Researcher: The target is a bacterial CheW-like domain-containing protein: MEIIKKQEKSLGELLLKAGFINNEQLRAALAEQAGEKEPLGKILVRHGYVREEDIINVLKGLLVVVFQAGGEFFGLEVVFAGEILHNKKITPLPAMPPNLLGVVSLREKVVPVFSLNMIVFGEKDKFTDETKVIVIEKKGKTAGVLADKVLSVKNFSSKDLFETSKNSSYEAKPYVAGVIKDAHGIITLLNPDVLLEGGR

The starting binder is a nanobody: QVQLVESGGGLVQVGGSLRLSCVVSGSSFLLYRTGWYRQAPGKRREMVADIVFDSNIYYAGSVKGRFTISRDNAKKTSYLQMNNVKPEDTGVYYCRLNKGDDYWGQGTQVTVSS

Modelled complex:
Amino acid sequence: MEIIKKQEKSLGELLLKAGFINNEQLRAALAEQAGEKEPLGKILVRHGYVREEDIINVLKGLLVVVFQAGGEFFGLEVVFAGEILHNKKITPLPAMPPNLLGVVSLREKVVPVFSLNMIVFGEKDKFTDETKVIVIEKKGKTAGVLADKVLSVKNFSSKDLFETSKNSSYEAKPYVAGVIKDAHGIITLLNPDVLLEGGR
Amino acid sequence: QVQLVESGGGLVQVGGSLRLSCVVSGSSFLLYRTGWYRQAPGKRREMVADIVFDSNIYYAGSVKGRFTISRDNAKKTSYLQMNNVKPEDTGVYYCRLNKGDDYWGQGTQVTVSS
Repeated sequence: MEIIKKQEKSLGELLLKAGFINNEQLRAALAEQAGEKEPLGKILVRHGYVREEDIINVLKGLLVVVFQAGGEFFGLEVVFAGEILHNKKITPLPAMPPNLLGVVSLREKVVPVFSLNMIVFGEKDKFTDETKVIVIEKKGKTAGVLADKVLSVKNFSSKDLFETSKNSSYEAKPYVAGVIKDAHGIITLLNPDVLLEGGR
Repeated sequence: QVQLVESGGGLVQVGGSLRLSCVVSGSSFLLYRTGWYRQAPGKRREMVADIVFDSNIYYAGSVKGRFTISRDNAKKTSYLQMNNVKPEDTGVYYCRLNKGDDYWGQGTQVTVSS
């Protein structure tokens, strides 16, 4: 079983994407690093931009937004979670594919919203007061996914993460990035690329 | 527009209890870290308690076992339960919300008297 390769990303990029630092802070720390040859993490901590604990959480774990659809648990890495929308009207479009619910307006952008229930279970959504839209952002692309309920943001250790082999049931499920074994059940980690237009 | 409003400060006797609240508006609160900091006169603002999302909780050594931080994501509210307070707990308590940038409330005064 292969673990999701988190350590291929630079520390600065990981901290930026998880929202622990901003671009201005990262740029300043990188400029200082060039002159002093001190590790980036130490520079960031010394300036108070992050705590050592924040760096440990980013490097040793996986921060995941945990939510539900169809009575099952799903996760999205927090680095891809831009916003969680409550009571947002989804505007249907003509001639949509079955898994596209419509669009929402978000800060002058038109964001497509997909049904996880339709993608995973082939079932229509049931809208309630707990229904949320999770906004996914990756490499300048933005999309939403409808969740029945958003539960929490949790930090999972790398030992709780599993990527199934190509010969498992997950090889036929392009929406799956991996599986998290939690004390109370299984969390299916979403592949954001599928929702951002099929991953390719 | 992110806004933070602390409440629940006041005068409390040594050994007593107090609960601070911080109500947040203008953000997807669930996606933010939140914490409580305090500042006594003439001293630097120091961390009291910090909750990184829903699972990683950190306390200053001086308050561990006496204070409890929690959050209610539905109410967009962070709480600091202060038990068995000591005179050194006196100060202005600030709520912090963080996701890249820091947001701070205006603070609420806590005064511990004998």

How does it sit?

Modeller: All structures and binding effects here are computed, not measured. Numbering is sequential along each chain, with no antibody scheme. In CDR1, Ser28, Leu30 and Leu31 gather around target Ile84. In CDR2, Phe53 and Asp54 meet the target strand at Val153, while CDR3 touches target loop residues Gly19 and Asn22.

Researcher: Does Leu31Arg with Arg96Tyr leave the binder's affinity intact?

Modeller: No, predicted affinity drops sharply, and no reliable pose emerges. Leu31 lies against target Ala81, Glu83 and Ile84, whereas Arg96 has no stable contact. Losing hydrophobic packing may matter, but neither replacement is isolated.

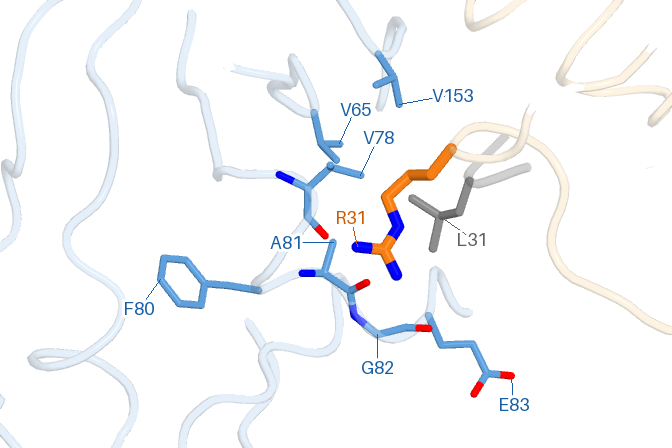
Leu31Arg laid onto the earlier pose near target Ala81 and Glu83, with the old side chain gray, the new orange and target residues blue. The close-ups each come from a single predicted structure, whose polar contacts are dashed; only those that persist from model to model count as bonds in the text.

Researcher: Would Asp54Glu, Asn56Val and Gly100Gln hurt binding?

Modeller: Yes, they are predicted to hurt, leaving the pose uncertain. Asn56 only grazes the target, but binder Asp54 and Gly100 make backbone hydrogen bonds to target Val153 and Gly19, which may be disturbed.

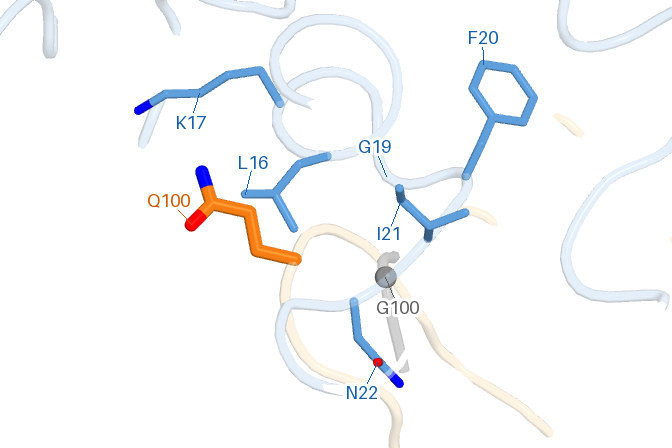
Gly100Gln near target Gly19 and Asn22.

Researcher: Does Asp54Gly with Gly100Val outperform the incumbent, still the starting design?

Modeller: No, it is predicted to underperform badly, with no dependable pose. Loosening one hydrogen-bonding backbone segment while restricting the other could be responsible.

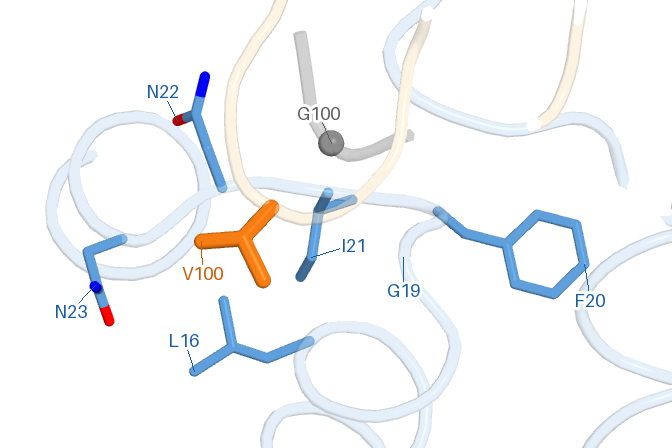
Gly100Val beside target Gly19 and Ile21.

Researcher: Is Ser28Tyr favourable or unfavourable?

Modeller: Unfavourable, by prediction. Serine touches target Glu83 and hydrogen-bonds to the Ile84 backbone. Tyrosine may be too bulky there, though its placement is unresolved.

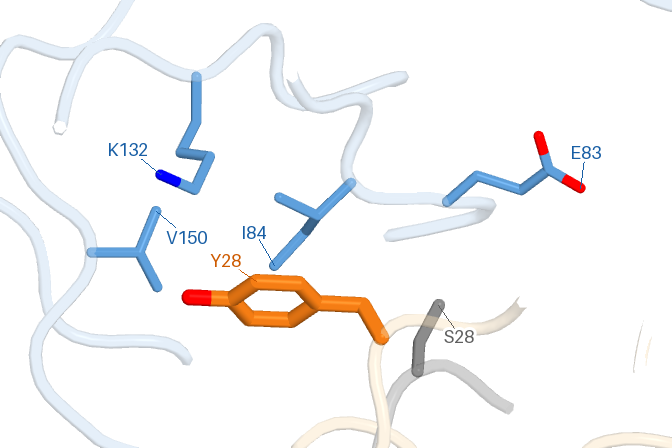
Ser28Tyr near target Glu83 and Ile84.

Researcher: Does affinity survive Ser55Tyr with Gly100Gln?

Modeller: No, computed affinity drops. Position 55 stays marginal, while Gln100 trades the bond to target Gly19 for contacts with Leu16 and Asn23. Salt bridges to target Asp54 and Arg51 disappear, possibly outweighing those gains.

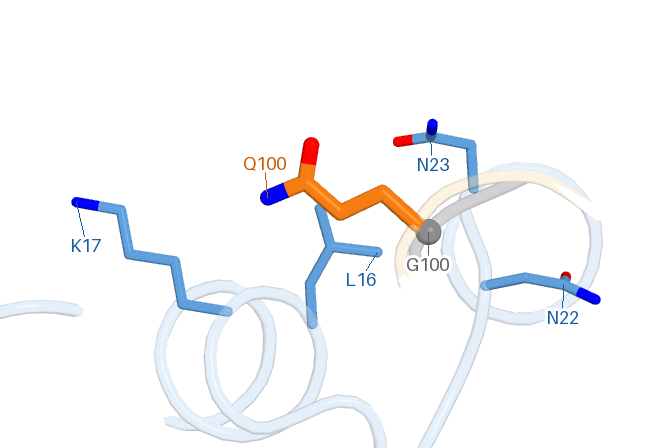
Gly100Gln near target Leu16 and Asn23, with the old binder laid onto the new pose.

Researcher: Would Tyr58Arg with Lys99Arg hurt binding?

Modeller: No, they are predicted to help greatly, and this variant becomes the incumbent. Position 58 exchanges target Glu53 and Asn57 for a salt bridge with target Asp54, though the earlier bridges vanish. Where lysine touched target Gly19, Arg99 hydrogen-bonds to the backbones of Val78, Ala81 and Gly82, a task suited to arginine's several donors. These bonds apparently outweigh repulsion from nearby target Arg51 and Lys17.

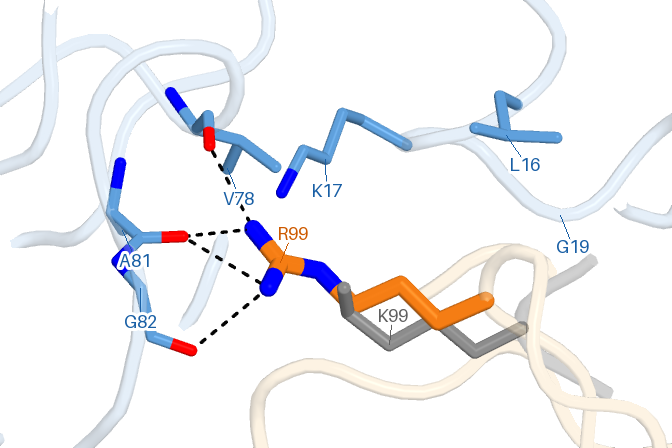
Lys99Arg among target Val78, Ala81 and Gly82.

Researcher: Is it correct that Leu31Arg, Arg58Gln and Arg99Lys together outperform this incumbent?

Modeller: Incorrect; predicted binding is far worse, without a trustworthy pose. Removing both arginines and the leucine's packing offers several possible causes.

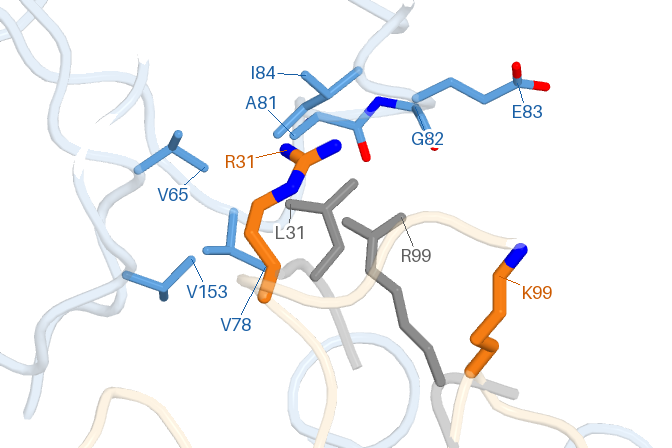
Leu31Arg and Arg99Lys laid onto the earlier pose near target Ala81 and Ile84.

Researcher: State whether Arg99Trp is favourable or unfavourable.

Modeller: Strongly unfavourable, as modelled, and the pose is uncertain. Tryptophan, with one side-chain donor, probably cannot reproduce arginine's bonds to the target backbone.

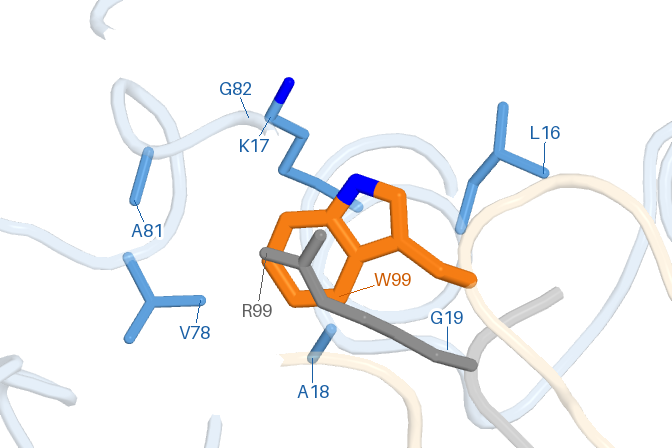
Arg99Trp near target Val78, Ala81 and Gly82.

Researcher: Does Leu30Phe leave affinity intact?

Modeller: Predicted affinity actually increases, so Phe30 is kept. It retains target Ile84 and exchanges Ser152 and Val153 for His86 and Lys132. The larger ring's reach may compensate for binder Ser28 losing its hydrogen bond.

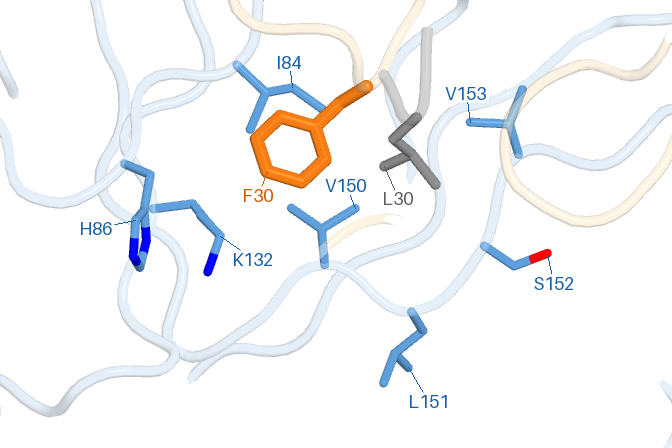
Leu30Phe near target Ile84, His86 and Lys132.

Researcher: Would Phe53Pro, Arg96Thr and Gly100Leu hurt binding?

Modeller: Yes, a large loss is predicted. Pro53 loses the ring's contacts with target Val150 and Ser152, Leu100 meets target Leu16 and Lys17, and position 96 remains peripheral. The pose shifts, perhaps to accommodate the altered loops.

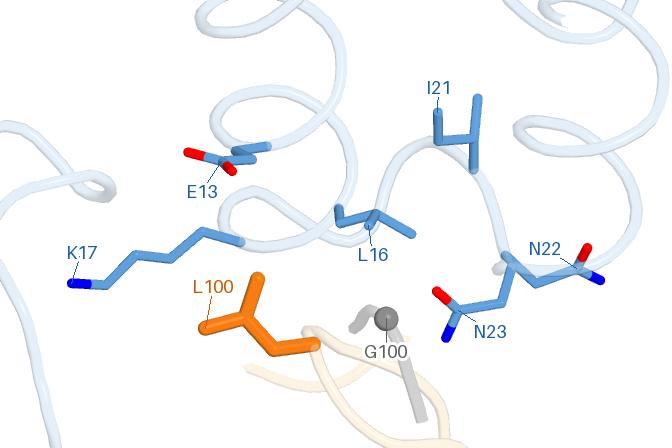
Gly100Leu beside target Leu16 and Lys17.

Researcher: Does the variant with Phe53Lys, Tyr59Asp and Asp101Ser outperform the incumbent?

Modeller: No, it is predicted to fall far behind and cannot be placed reliably. Tyr59 only brushes target Arg51, so likelier causes are charge replacing Phe53 beside target Val150 and Val153, or losing Asp101's hydrogen bond to target Asn23.

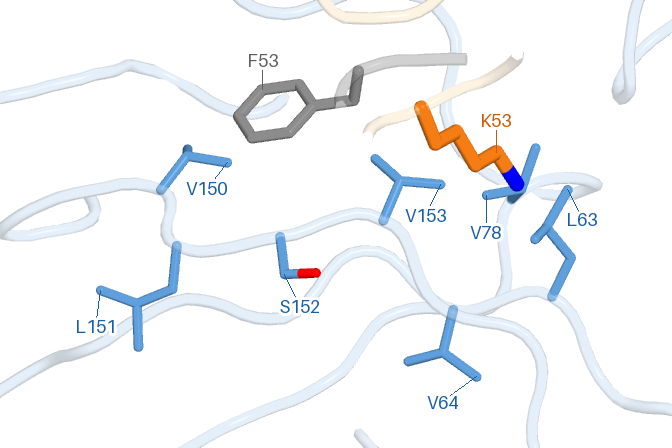
Phe53Lys laid onto the earlier pose near target Val150 and Val153.

Researcher: Is Phe30Leu with Asn98Ile favourable or unfavourable?

Modeller: Unfavourable, by prediction. Leu30 gives up target His86 and Lys132, reversing an earlier gain. Ile98 still touches target Gly19 and Ile21, but its nonpolar side chain cannot supply asparagine's hydrogen bonds to their backbones.

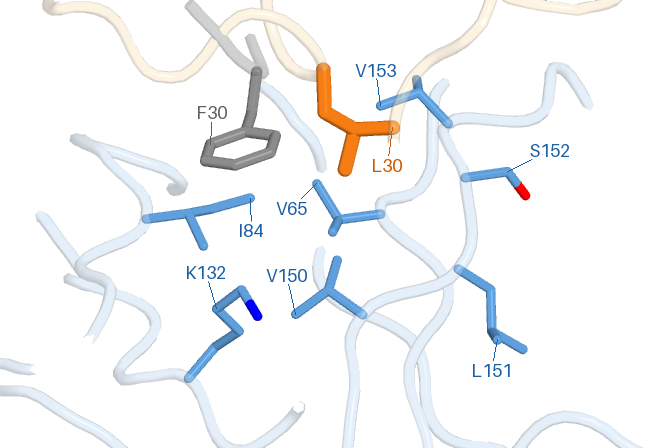
Phe30Leu near target Ile84 and Val153.

Researcher: Does Arg33Val with Val52Ile preserve affinity?

Modeller: No, computed affinity falls steeply. Val33 keeps target Gly19 but loses Phe20 and the hydrogen bond to the Ala18 backbone. Position 52 moves from target Val153 to Phe20, apparently without compensating.

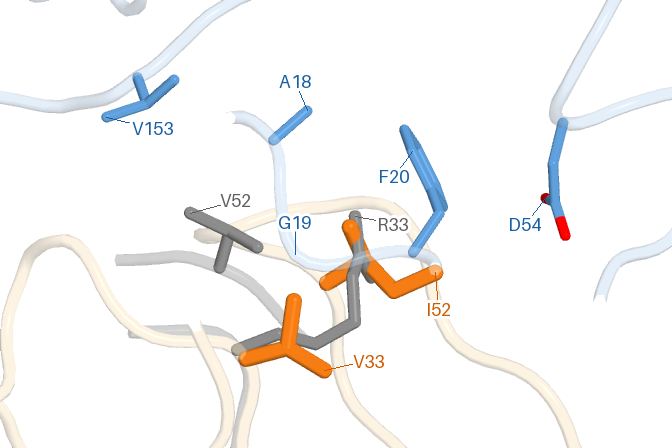
Arg33Val and Val52Ile near target Ala18, Gly19 and Phe20.

Researcher: Would Asp102Thr hurt binding?

Modeller: Yes, it is predicted to hurt badly. Threonine keeps the hydrogen bond to target Asn22 but no longer nestles against it, and binder Phe30 and Arg33 change contacts. The local difference hardly explains so large a loss.

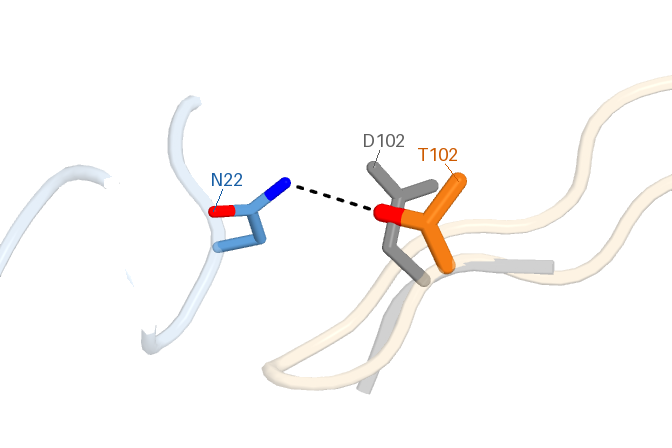
Asp102Thr beside target Asn22.

Researcher: Is it correct that Phe30Leu, Gly100Tyr and Asp102Glu together outperform the incumbent?

Modeller: Incorrect; modelled binding is much poorer. Leu30 loses target Ile84, His86 and Lys132, Tyr100 presses against target Leu16 and Lys17, and Glu102 scarcely reaches target Asn22. The pose shifts, possibly because of tyrosine's bulk.

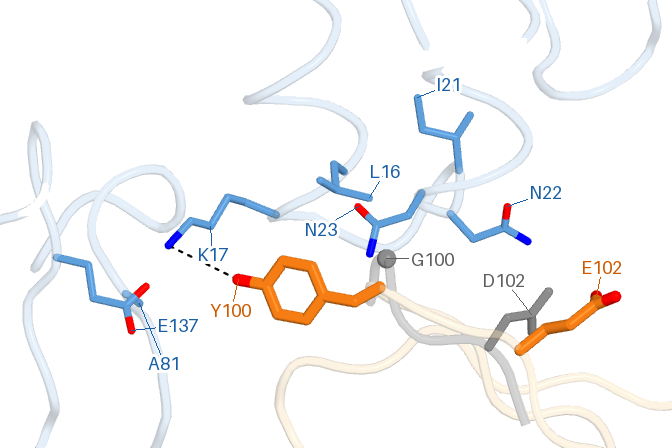
Gly100Tyr and Asp102Glu near target Lys17, Asn22 and Asn23.

Researcher: State whether combining Phe30Met, Phe53Thr and Asp102Glu is favourable or unfavourable.

Modeller: Favourable, as predicted, and all three are kept. Flexible Met30 retains target Ile84 and swaps His86 and Lys132 for Val150, Ser152 and Val153. Smaller Thr53 leaves target Val150 and Ser152 to sit on Val153 and Lys154, perhaps making room. Glu102 preserves aspartate's contacts with target Asn22. Binder Ser28 and Asn56 gain hydrogen bonds while binder Asp54 loses its own. No single replacement can take the credit.

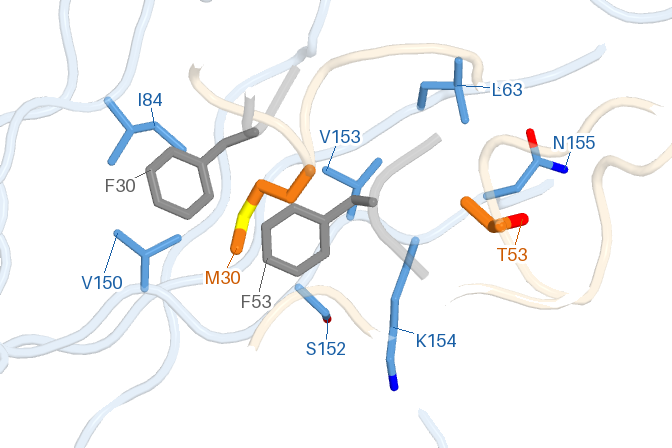
Phe30Met and Phe53Thr near target Ile84, Val153 and Lys154.

Researcher: Does Gly100Gln alone leave affinity intact?

Modeller: No, predicted affinity drops. Glutamine keeps the backbone bonds to target Asn23 and adds contact with Leu16 and Lys17. However, binder Asn98 and Asn56 lose hydrogen bonds to target Ile21 and Asn155, suggesting that the added side chain disturbs the wider fit.

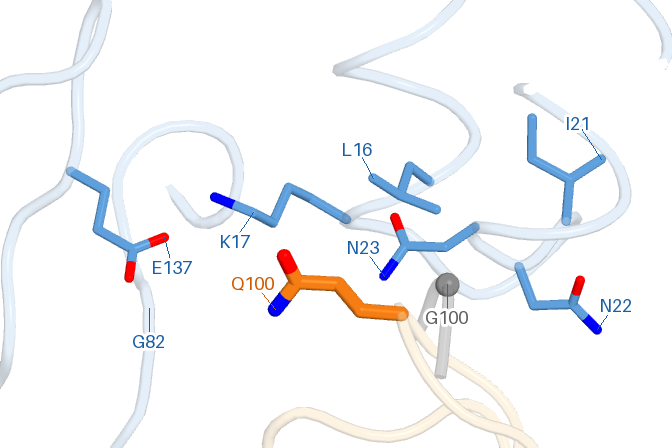
Gly100Gln beside target Leu16, Lys17 and Asn23.

Researcher: Which design is best overall?

Modeller: The one carrying Leu30Met, Phe53Thr, Tyr58Arg, Lys99Arg and Asp102Glu. It has a confidently modelled interface and is predicted to bind far better than the start: QVQLVESGGGLVQVGGSLRLSCVVSGSSFMLYRTGWYRQAPGKRREMVADIVTDSNIRYAGSVKGRFTISRDNAKKTSYLQMNNVKPEDTGVYYCRLNRGDEYWGQGTQVTVSS

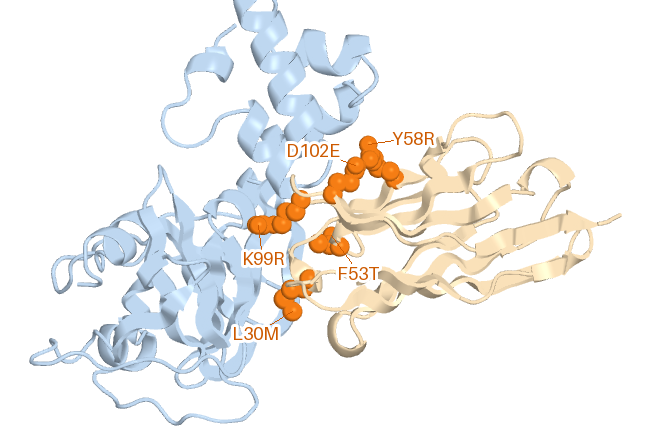
The final complex, with the target pale blue, the binder pale orange and side chains differing from the start as orange spheres.

Researcher: What does this target want from a binder?

Modeller: The predictions favour arginine at binder position 99, donating hydrogen bonds to the target backbone at Val78, Ala81 and Gly82, together with Arg58 pairing with target Asp54. They favour hydrophobic side chains at binder positions 30 and 31 around target Ile84: phenylalanine beats leucine at 30, and methionine works alongside Thr53 and Glu102. Along target Ala18 to Asn23, they favour a hydrogen-bonding set of binder Arg33, Asn98, Gly100, Asp101 and an acidic residue at 102.

Single replacements argue against tyrosine at 28, tryptophan at 99, glutamine at 100 and threonine at 102. Other side chains at 100, positive charge at 31 or 53, and nonpolar residues at 33 or 98 also look risky, though that evidence comes only from combined replacements.